# Reshaping a minibinder against LptE

The target is the LPS-assembly lipoprotein LptE from Pseudomonadota, and the starting design is an 89-residue minibinder.

Target sequence: MVWAGGFPLRGASSIKMPSELAVMRVTMGGASYPPLLVEVRNALLALGDVRLTDDVSAGVPVLHLHSEFSGSDVLAIDSSGRVSAYVLNYRVDFSLDGTDGKPLLARQAVRLQREYSFDRLNVIATEKQSELLQTEMRRDAAQQILRRLASLNFAHRANGNASQP

Starting design: DDAEIEITITRDDDGDDTSFTIIVRILDDRGPRRFRFNVFDPDDPPEPDPDETYNFFLEEFRELIRDPRDLRRFRRRLRRRLRDFLRRR

Here is the predicted structure of the unmutated complex.
């Protein structure tokens, strides 16, 4: 189901995309639309001045999502040796190729952390908090990717090969 | 009990190249730790050699599994799981 409204959605216009990225393809390996891909596509479409294509032959810039990592590890233990807090780490590796297939952004990562307390008397609530944090971190990572795309400066290069994120 | 560690490796192979998901669950008397690594680049790991694939995933997880005992458990279990996983293909 494609959103094709008659007016742009204006609520998230704080990011200005270079006109060279007005039509893009976003890709991840594999067969499905994982949540990361959905978040990145939604973030781009919400700008209102970016269109996405799935046509691999379209000759447009390509945002590659290479890998996604999430993990909860011990942040703190209490005096009994049990976990009292976790750190949730999140990382997305991405790159951007131009219309000629050459890199505009070399492979790089967004890295995010969130901390949460563990309540052994309410494990279900703690696990729900972790899920919500992962959702928010994925959304935050999508926004950070967009900011790095928006910071590209095509005016300094003859063929749009400038990268200063 | 020494920690229980479960490593699940799955391949998403939809007629194109593979993507991998590695899920690591560690459980001991301190509590659970969970890690998920999704690799969507068909060139990762850099080569299909089992030892190179093992070293690739070990380096990715080395910074994230902080307890040296957990890392040792992961390293040992990963080698067995990768050997079995790569044999299926």
């Amino acid at each position: 189901m494609v959103w094709a409204g008659g007016f742009p959605l204006r609520g998230a216009s704080s990011i200005k995309m270079p006109s060279e990225l007005a039509v893009m393809r976003v890709t991840m390996g594999g067969a499905s639309y994982p949540p990361l891909l959905v978040e990145v596509r939604n973030a781009l479409l919400a700008l209102g001045d970016v269109r996405l294509t799935d046509d691999v032959s379209a000759g447009v810039p390509v945002l590659h999502l290479h890998s996604e990592f999430s993990g909860s590890d011990v942040l703190a233990i209490d005096s009994s040796g049990r976990v009292s807090a976790y750190v949730l780490n999140y990382r997305v590796d991405f790159s951007l190729d131009g219309t000629d297939g050459k890199p505009l952004l070399a492979r790089q990562a967004v890295r995010l952390q969130r901390e949460y307390s563990f309540d052994r008397l309410n494990v279900i609530a703690t696990e729900k908090q972790s899920e919500l944090l992962q959702t928010e971190m994925r959304r935050d990572a999508a926004q950070q990717i967009l900011r790095r795309l928006a910071s590209l400066n095509f005016a300094h290069r003859a063929n749009g090969n400038a990268s200063q994120p | 009990d020494d920690a229980e560690i479960e490593i699940t490796i799955t391949r998403d192979d939809d007629g194109d190249d593979t993507s991998f998901t590695i899920i690591v669950r560690i459980l001991d008397d301190r509590g659970p730790r969970r890690f998920r690594f999704n690799v969507f680049d068909p060139d990762d790991p850099p080569e299909p050699d089992p030892d190179e694939t093992y070293n690739f995933f070990l380096e990715e997880f080395r910074e994230l599994i902080r307890d040296p005992r957990d890392l040792r458990r992961f390293r040992r279990r990963l080698r067995r799981r990768l050997r079995d996983f790569l044999r299926r293909r």

The binder's third strand lies along LptE's strand from His66 to Ser72, paired through backbone hydrogen bonds. Binder loops reach LptE's Gly29 and Ala31, while the binder's first helix covers LptE's Phe69.

All structures and outcomes here are computed, so each verdict comes from a prediction rather than an assay. Residues belong to the binder unless marked as LptE's.

## Proline in place of Asp12, arginine in place of Asp41

Both aspartates sit in loops. Asp12 hydrogen-bonds to the backbone of LptE's Ala31, and Asp41 to LptE's His66. Do these replacements make a weaker binder? Yes, far weaker in the prediction.

Pro12 makes no lasting contact, Arg41 lets go of LptE's His66, and Asp44 loses its salt bridge to LptE's Arg107. Losing these polar anchors probably accounts for the drop.

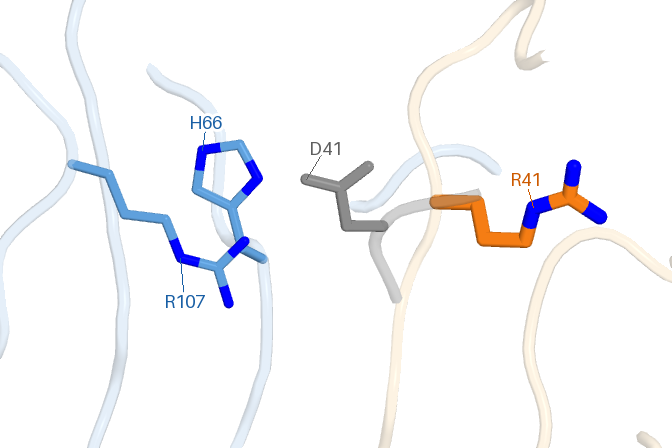
Arginine in place of Asp41 near LptE's His66 and Arg107, with the old side chain gray, the new one orange and target residues blue. Throughout, dashed lines are the polar contacts of just the one model drawn; the discussion ignores those that don't recur across predictions.

## Glutamate in place of Asp12, glutamine in place of Phe40, histidine in place of Leu64

Asp12 bonds to LptE's Ala31, loop residue Phe40 nestles against LptE's Met28, Gly29 and His66 to Glu68, and helical Leu64 meets LptE's Phe69. Would you agree that this variant beats the start? The prediction disagrees: it binds worse.

Glu12 bonds to LptE's Ser32 instead, and His64 keeps its partner. Gln40 covers less surface, and Asp41 and Asp44 lose their bonds, suggesting that the aromatic ring steadies this loop.

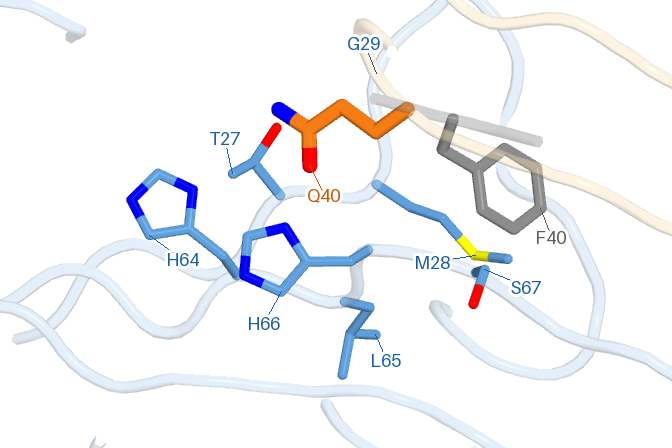
Glutamine in place of Phe40, with LptE's Met28, Gly29, His66 and Ser67.

## Leucine in place of Ser19, tyrosine in place of Glu60

Ser19, on the second strand, grazes LptE's Gly29 and Gly30. Helical Glu60 forms a salt bridge with LptE's Arg91. Is the variant a weaker or stronger partner? Weaker, the model suggests.

Leu19 remains marginal. Tyr60 trades the salt bridge for packing and for hydrogen bonds to LptE's Asp93 and Arg107, while Asp41 releases LptE's His66. The gains apparently fail to cover the losses.

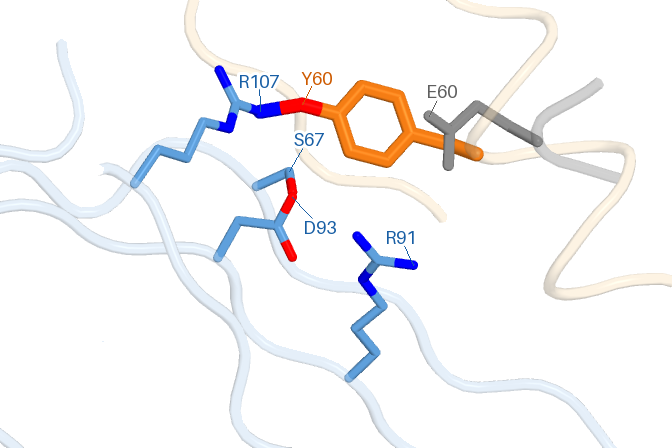
Tyrosine in place of Glu60, with LptE's Arg91, Asp93 and Arg107.

## Asparagine in place of Thr21, proline in place of Glu52

Neither Thr21, on the second strand, nor Glu52, in the first helix, has a steady target contact. Does replacing them weaken binding? No, predicted binding is stronger, and this becomes the running best.

The new residues also stay off the target, but the binder shifts. Asp12 gains hydrogen bonds to LptE's Ser32, while Phe35 leaves LptE's Asp73. The effect seems indirect, and contacts alone do not explain it.

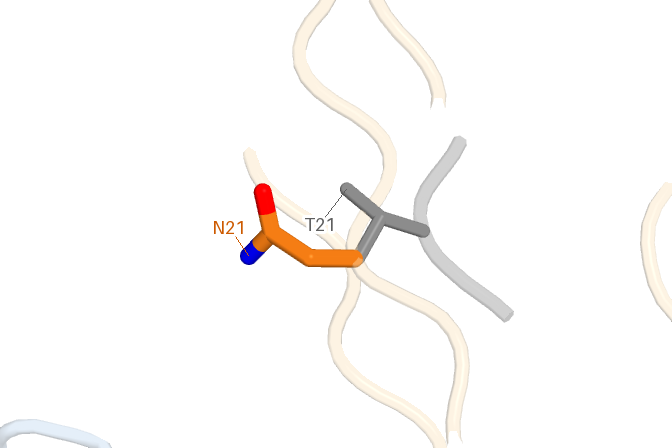
Asparagine in place of Thr21, with no target residue close enough to draw.

## Leucine in place of Arg30, glutamine in place of Arg36, valine in place of Asp44

Loop residue Arg30 meets LptE's Val74, Val83 and Tyr86. Strand residue Arg36 bonds to LptE's Ser70 and Gln134, and Asp44 now only brushes LptE's Arg107. Is it fair to call this variant an improvement? No, it is predicted to be about equal, so the running best stands.

Leu30 makes a backbone bond with LptE's Val83, and Val44 rests against LptE's Arg107. Gln36 keeps only the backbone pairing. Small gains and losses may cancel.

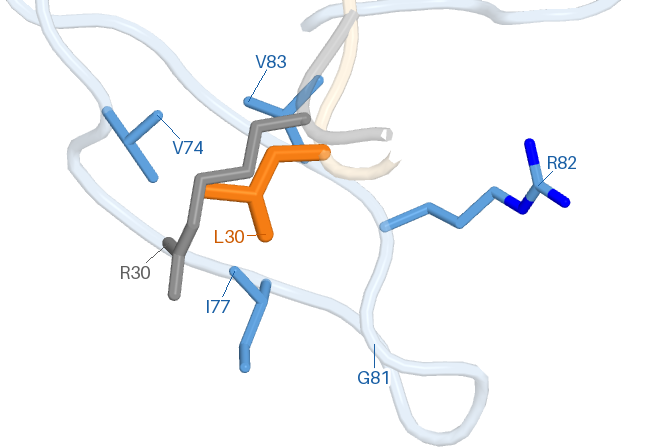
Leucine in place of Arg30, with LptE's Val74, Ile77 and Val83.

## Leucine in place of Phe40, alanine in place of Glu47, arginine in place of Phe57

Phe40 touches LptE's Met28 and pairs with its His66. Loop residue Glu47 skims LptE's Arg91, and helical Phe57 skims LptE's Phe69. Stronger partner or weaker? Much weaker, as computed.

The model finds no reliable placement, so there are no new contacts to read. Removing two aromatic rings and putting a charge near LptE's Phe69 could each contribute.

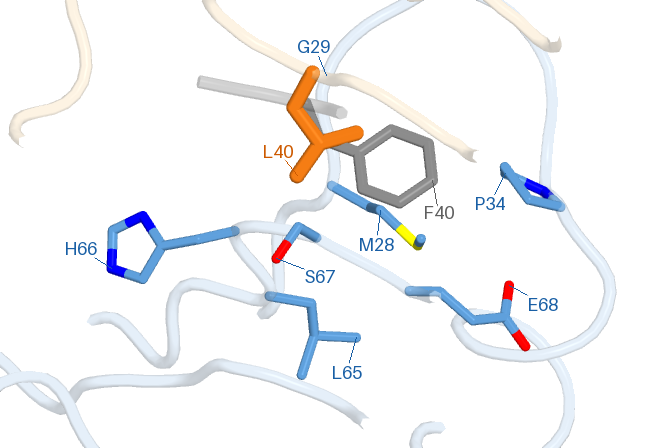
Leucine in place of Phe40, with LptE's Met28, Gly29 and Leu65 to Glu68.

## Lysine in place of Arg36, glutamate in place of Asp49

Arg36 bonds to LptE's Ser70 and Gln134, and loop residue Asp49 forms salt bridges with LptE's Arg91 and Arg111. Does this charge-preserving pair weaken binding? Yes, according to the prediction.

Glu49 keeps both bridges. Lys36 drops the bond to LptE's Gln134, but so did Gln36 with no net penalty, so the cause is unclear.

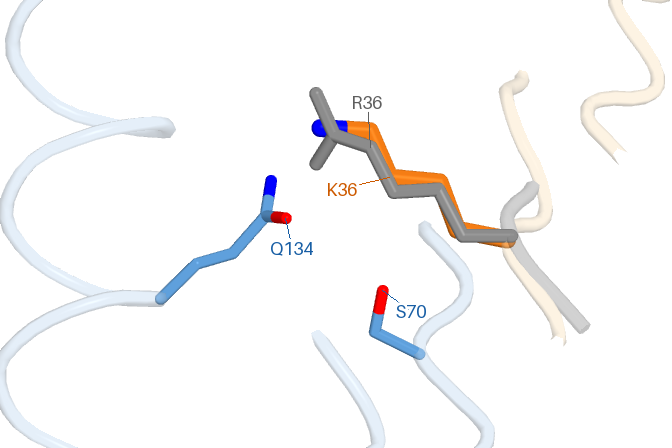
Lysine in place of Arg36, with LptE's Ser70 and Gln134.

## Serine in place of Val39, glutamate in place of Asp44, tryptophan in place of Tyr54

Strand residue Val39 lightly touches LptE's His66, as Asp44 does LptE's Arg107. Helical Tyr54 lies against LptE's Phe69 and Arg91. Suppose someone calls this a better binder: would you agree? The model says it binds worse.

Ser39 stays peripheral and Glu44 leans on LptE's Arg107. Trp54 spreads over LptE's Phe69 to Gly71 and Asn89 but leaves its Arg91. The larger ring may fit less well, or serine may loosen the strand.

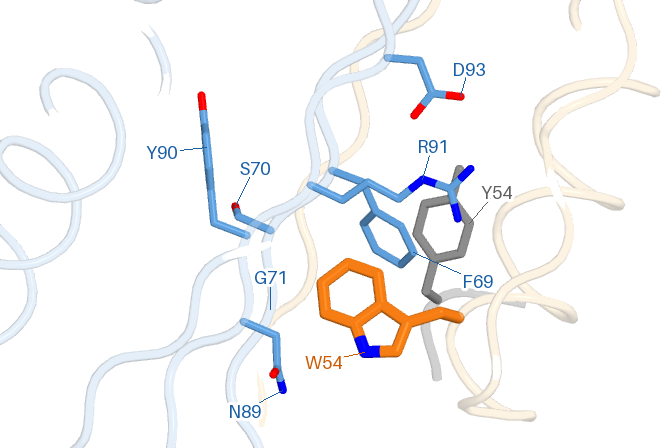
Tryptophan in place of Tyr54, with LptE's Phe69, Asn89 and Arg91.

## Leucine in place of Asp14, arginine in place of Asp41, glutamine in place of Phe57

Loop residue Asp14 rests on LptE's Gly30 and Ala31, Asp41 contacts LptE's His66, and Phe57 grazes LptE's Phe69. Which way does binding move? Sharply down, in the prediction.

No dependable binding arrangement emerges. Positions 41 and 57 have each figured in an earlier large drop, making both suspects, though neither is tested alone.

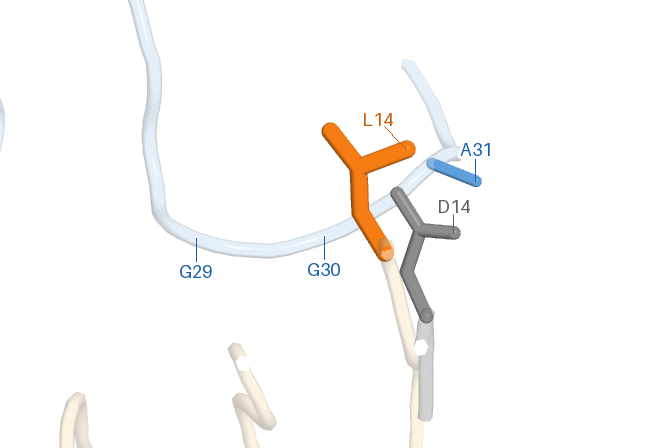
Leucine in place of Asp14, with LptE's Gly29, Gly30 and Ala31.

## Threonine in place of Arg36, leucine in place of Phe37, asparagine in place of Pro50

Arg36 bonds to LptE's Ser70 and Gln134, its strand neighbor Phe37 contacts LptE's Phe69, and loop residue Pro50 has no regular partner. Might this be a weaker binder? It is predicted to be stronger, in fact, and becomes the running best.

Thr36 keeps the backbone pairing, Leu37 still meets LptE's Phe69, and Asn50 stays free. Phe40 gains a backbone bond to LptE's Gly29 and packing against its Leu65 and Glu68. Threonine favors strands and may help seat this edge, though the credit cannot be divided.

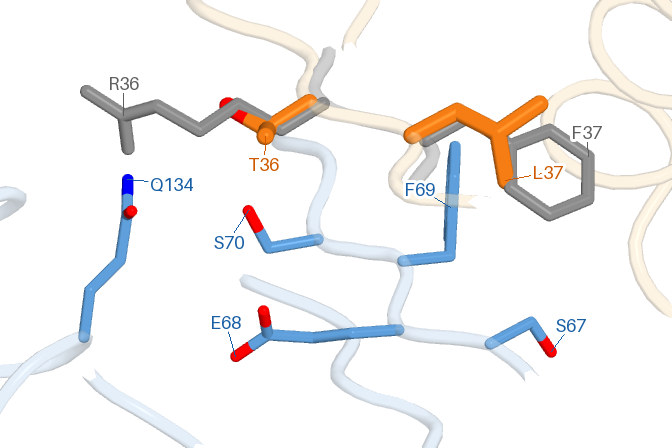
Threonine in place of Arg36 and leucine in place of Phe37, with LptE's Ser67 to Ser70 and Gln134.

## Tryptophan in place of Arg30, methionine in place of Phe40, serine in place of Asp49

Arg30 meets LptE's Val74, Val83 and Tyr86. Phe40 covers LptE's Met28, Pro34 and Leu65 to Glu68, and Asp49 bridges LptE's Arg91 and Arg111. Do you agree that this variant should bind better? The computed answer is that it binds worse.

Trp30 adds LptE's Ile77, but Met40 covers less, Ser49 loses both salt bridges, and Asp41 loses its bonds to LptE's His66. Two anchoring sites probably suffer together.

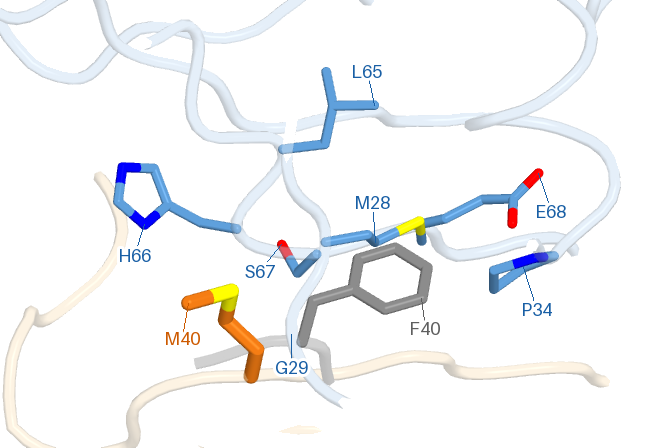
Methionine in place of Phe40, with LptE's Met28, Pro34 and Leu65 to Glu68.

## Proline in place of Asp17, tyrosine in place of Phe35, asparagine in place of Asp51

Loop residue Asp17 touches LptE's Gly29, and strand residue Phe35 lies over LptE's Gly71 and Ser72. Asp51, in a loop, sits near LptE's like-charged Asp73. Is this a weaker or stronger partner? Stronger, the model indicates, and it takes over as the running best.

Tyr35 adds a hydrogen bond to the backbone of LptE's Ser72, and neutral Asn51 removes the charge conflict. These plausibly outweigh the contacts lost at positions 12 and 17.

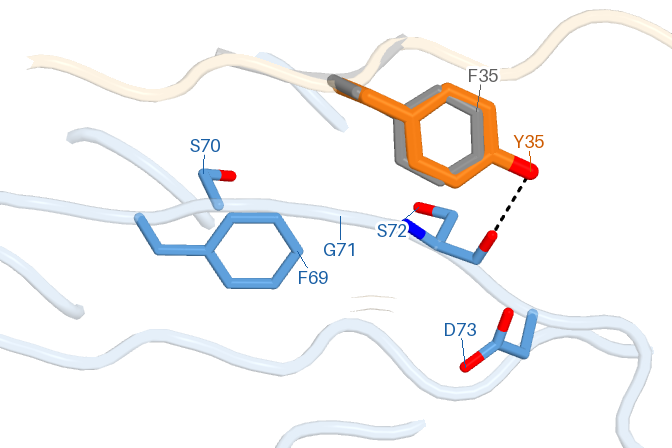
Tyrosine in place of Phe35, with LptE's Phe69 to Asp73.

## Threonine in place of Leu27, glutamate in place of Tyr35, leucine in place of Pro45

Strand residue Leu27 brushes LptE's Val123, Tyr35 meets LptE's Gly71 and Ser72, and loop residue Pro45 brushes LptE's Arg107. Is binding weakened? Yes, the predicted loss is large.

Thr27 loses contact and Leu45 changes little. Glu35 gives up the hydrogen bond and brings negative charge beside LptE's Asp73, so repulsion is a likely contributor.

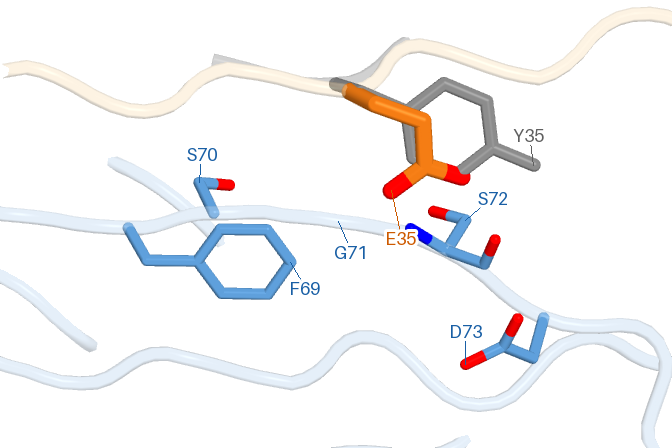
Glutamate in place of Tyr35, with LptE's Gly71, Ser72 and Asp73.

## Threonine in place of Phe57, tyrosine in place of Arg89

Phe57 now sits against LptE's Phe69, and Arg89, the binder's last residue, forms a salt bridge with LptE's Asp73. Would you accept that this variant outdoes the running best? The prediction does not: it binds far worse.

The model cannot settle on a placement. Losing aromatic packing, the salt bridge or both may be responsible.

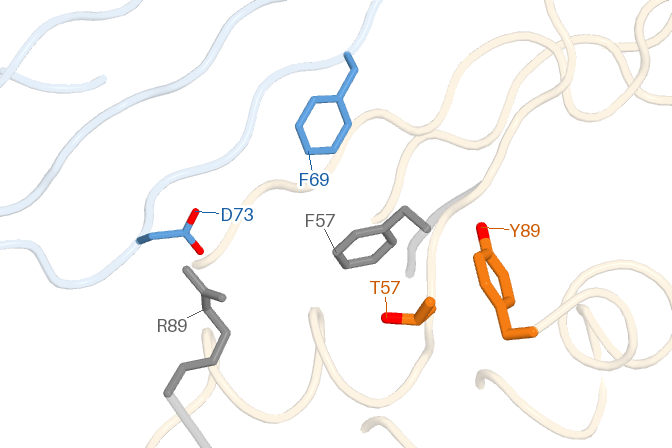
Threonine in place of Phe57 and tyrosine in place of Arg89, laid onto the earlier design's pose beside LptE's Phe69 and Asp73.

## Tyrosine in place of Asn38, histidine in place of Pro46, tryptophan in place of Asp49

Strand residue Asn38 bonds to LptE's Glu68, loop residue Pro46 grazes LptE's Ser67, Asp93 and Arg107, and Asp49 bridges LptE's Arg91 and Arg111. Weaker partner or stronger? Weaker, by the model's estimate.

His46 bonds to LptE's Arg107, but Tyr38 keeps only its backbone pairing, and Trp49 swaps salt bridges for broad packing. Bulk seems a poor substitute for matched polar contacts.

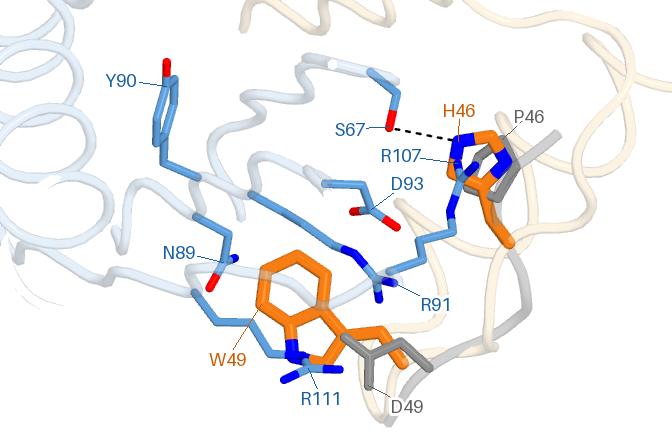
Tryptophan in place of Asp49 and histidine in place of Pro46, with LptE's Arg91, Arg107 and Arg111.

## What LptE wants from a binder

The overall best carries Pro17, Asn21, Tyr35, Thr36, Leu37, Asn50, Asn51 and Pro52. It is predicted to bind far better than the start, with a confidently modelled interface.

Final design: DDAEIEITITRDDDGDPTSFNIIVRILDDRGPRRYTLNVFDPDDPPEPDNNPTYNFFLEEFRELIRDPRDLRRFRRRLRRRLRDFLRRR

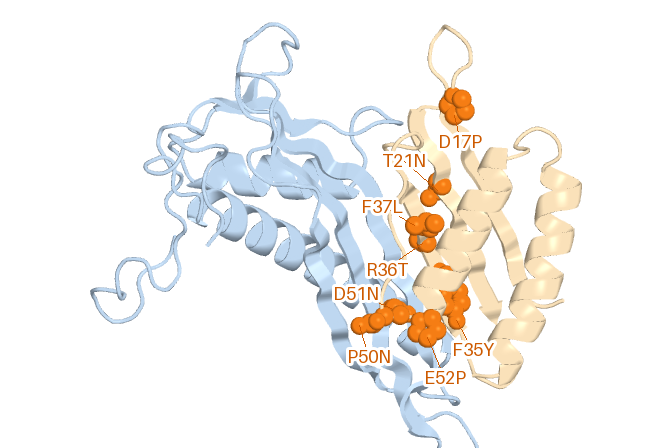
The final complex, with LptE pale blue, the binder pale orange and side chains that differ from the start as orange spheres.

The predictions favor a strand paired with LptE's His66 to Ser70, with Thr36 and Asn38 along it and Tyr35 bonding to LptE's Ser72. They favor phenylalanine at 40, between LptE's Met28 and that strand, and hydrophobic Leu37, Tyr54 and Phe57 around LptE's Phe69. Polar partners should match: Asp41 with LptE's His66, Asp49 with its Arg91 and Arg111, and Arg89 with its Asp73.

They disfavor negative charge near LptE's Asp73, arginine at 41, loss of the rings at 40 or 57, and trading salt bridges for bulk. Since every trial combines replacements, these preferences remain inferences from groups of changes.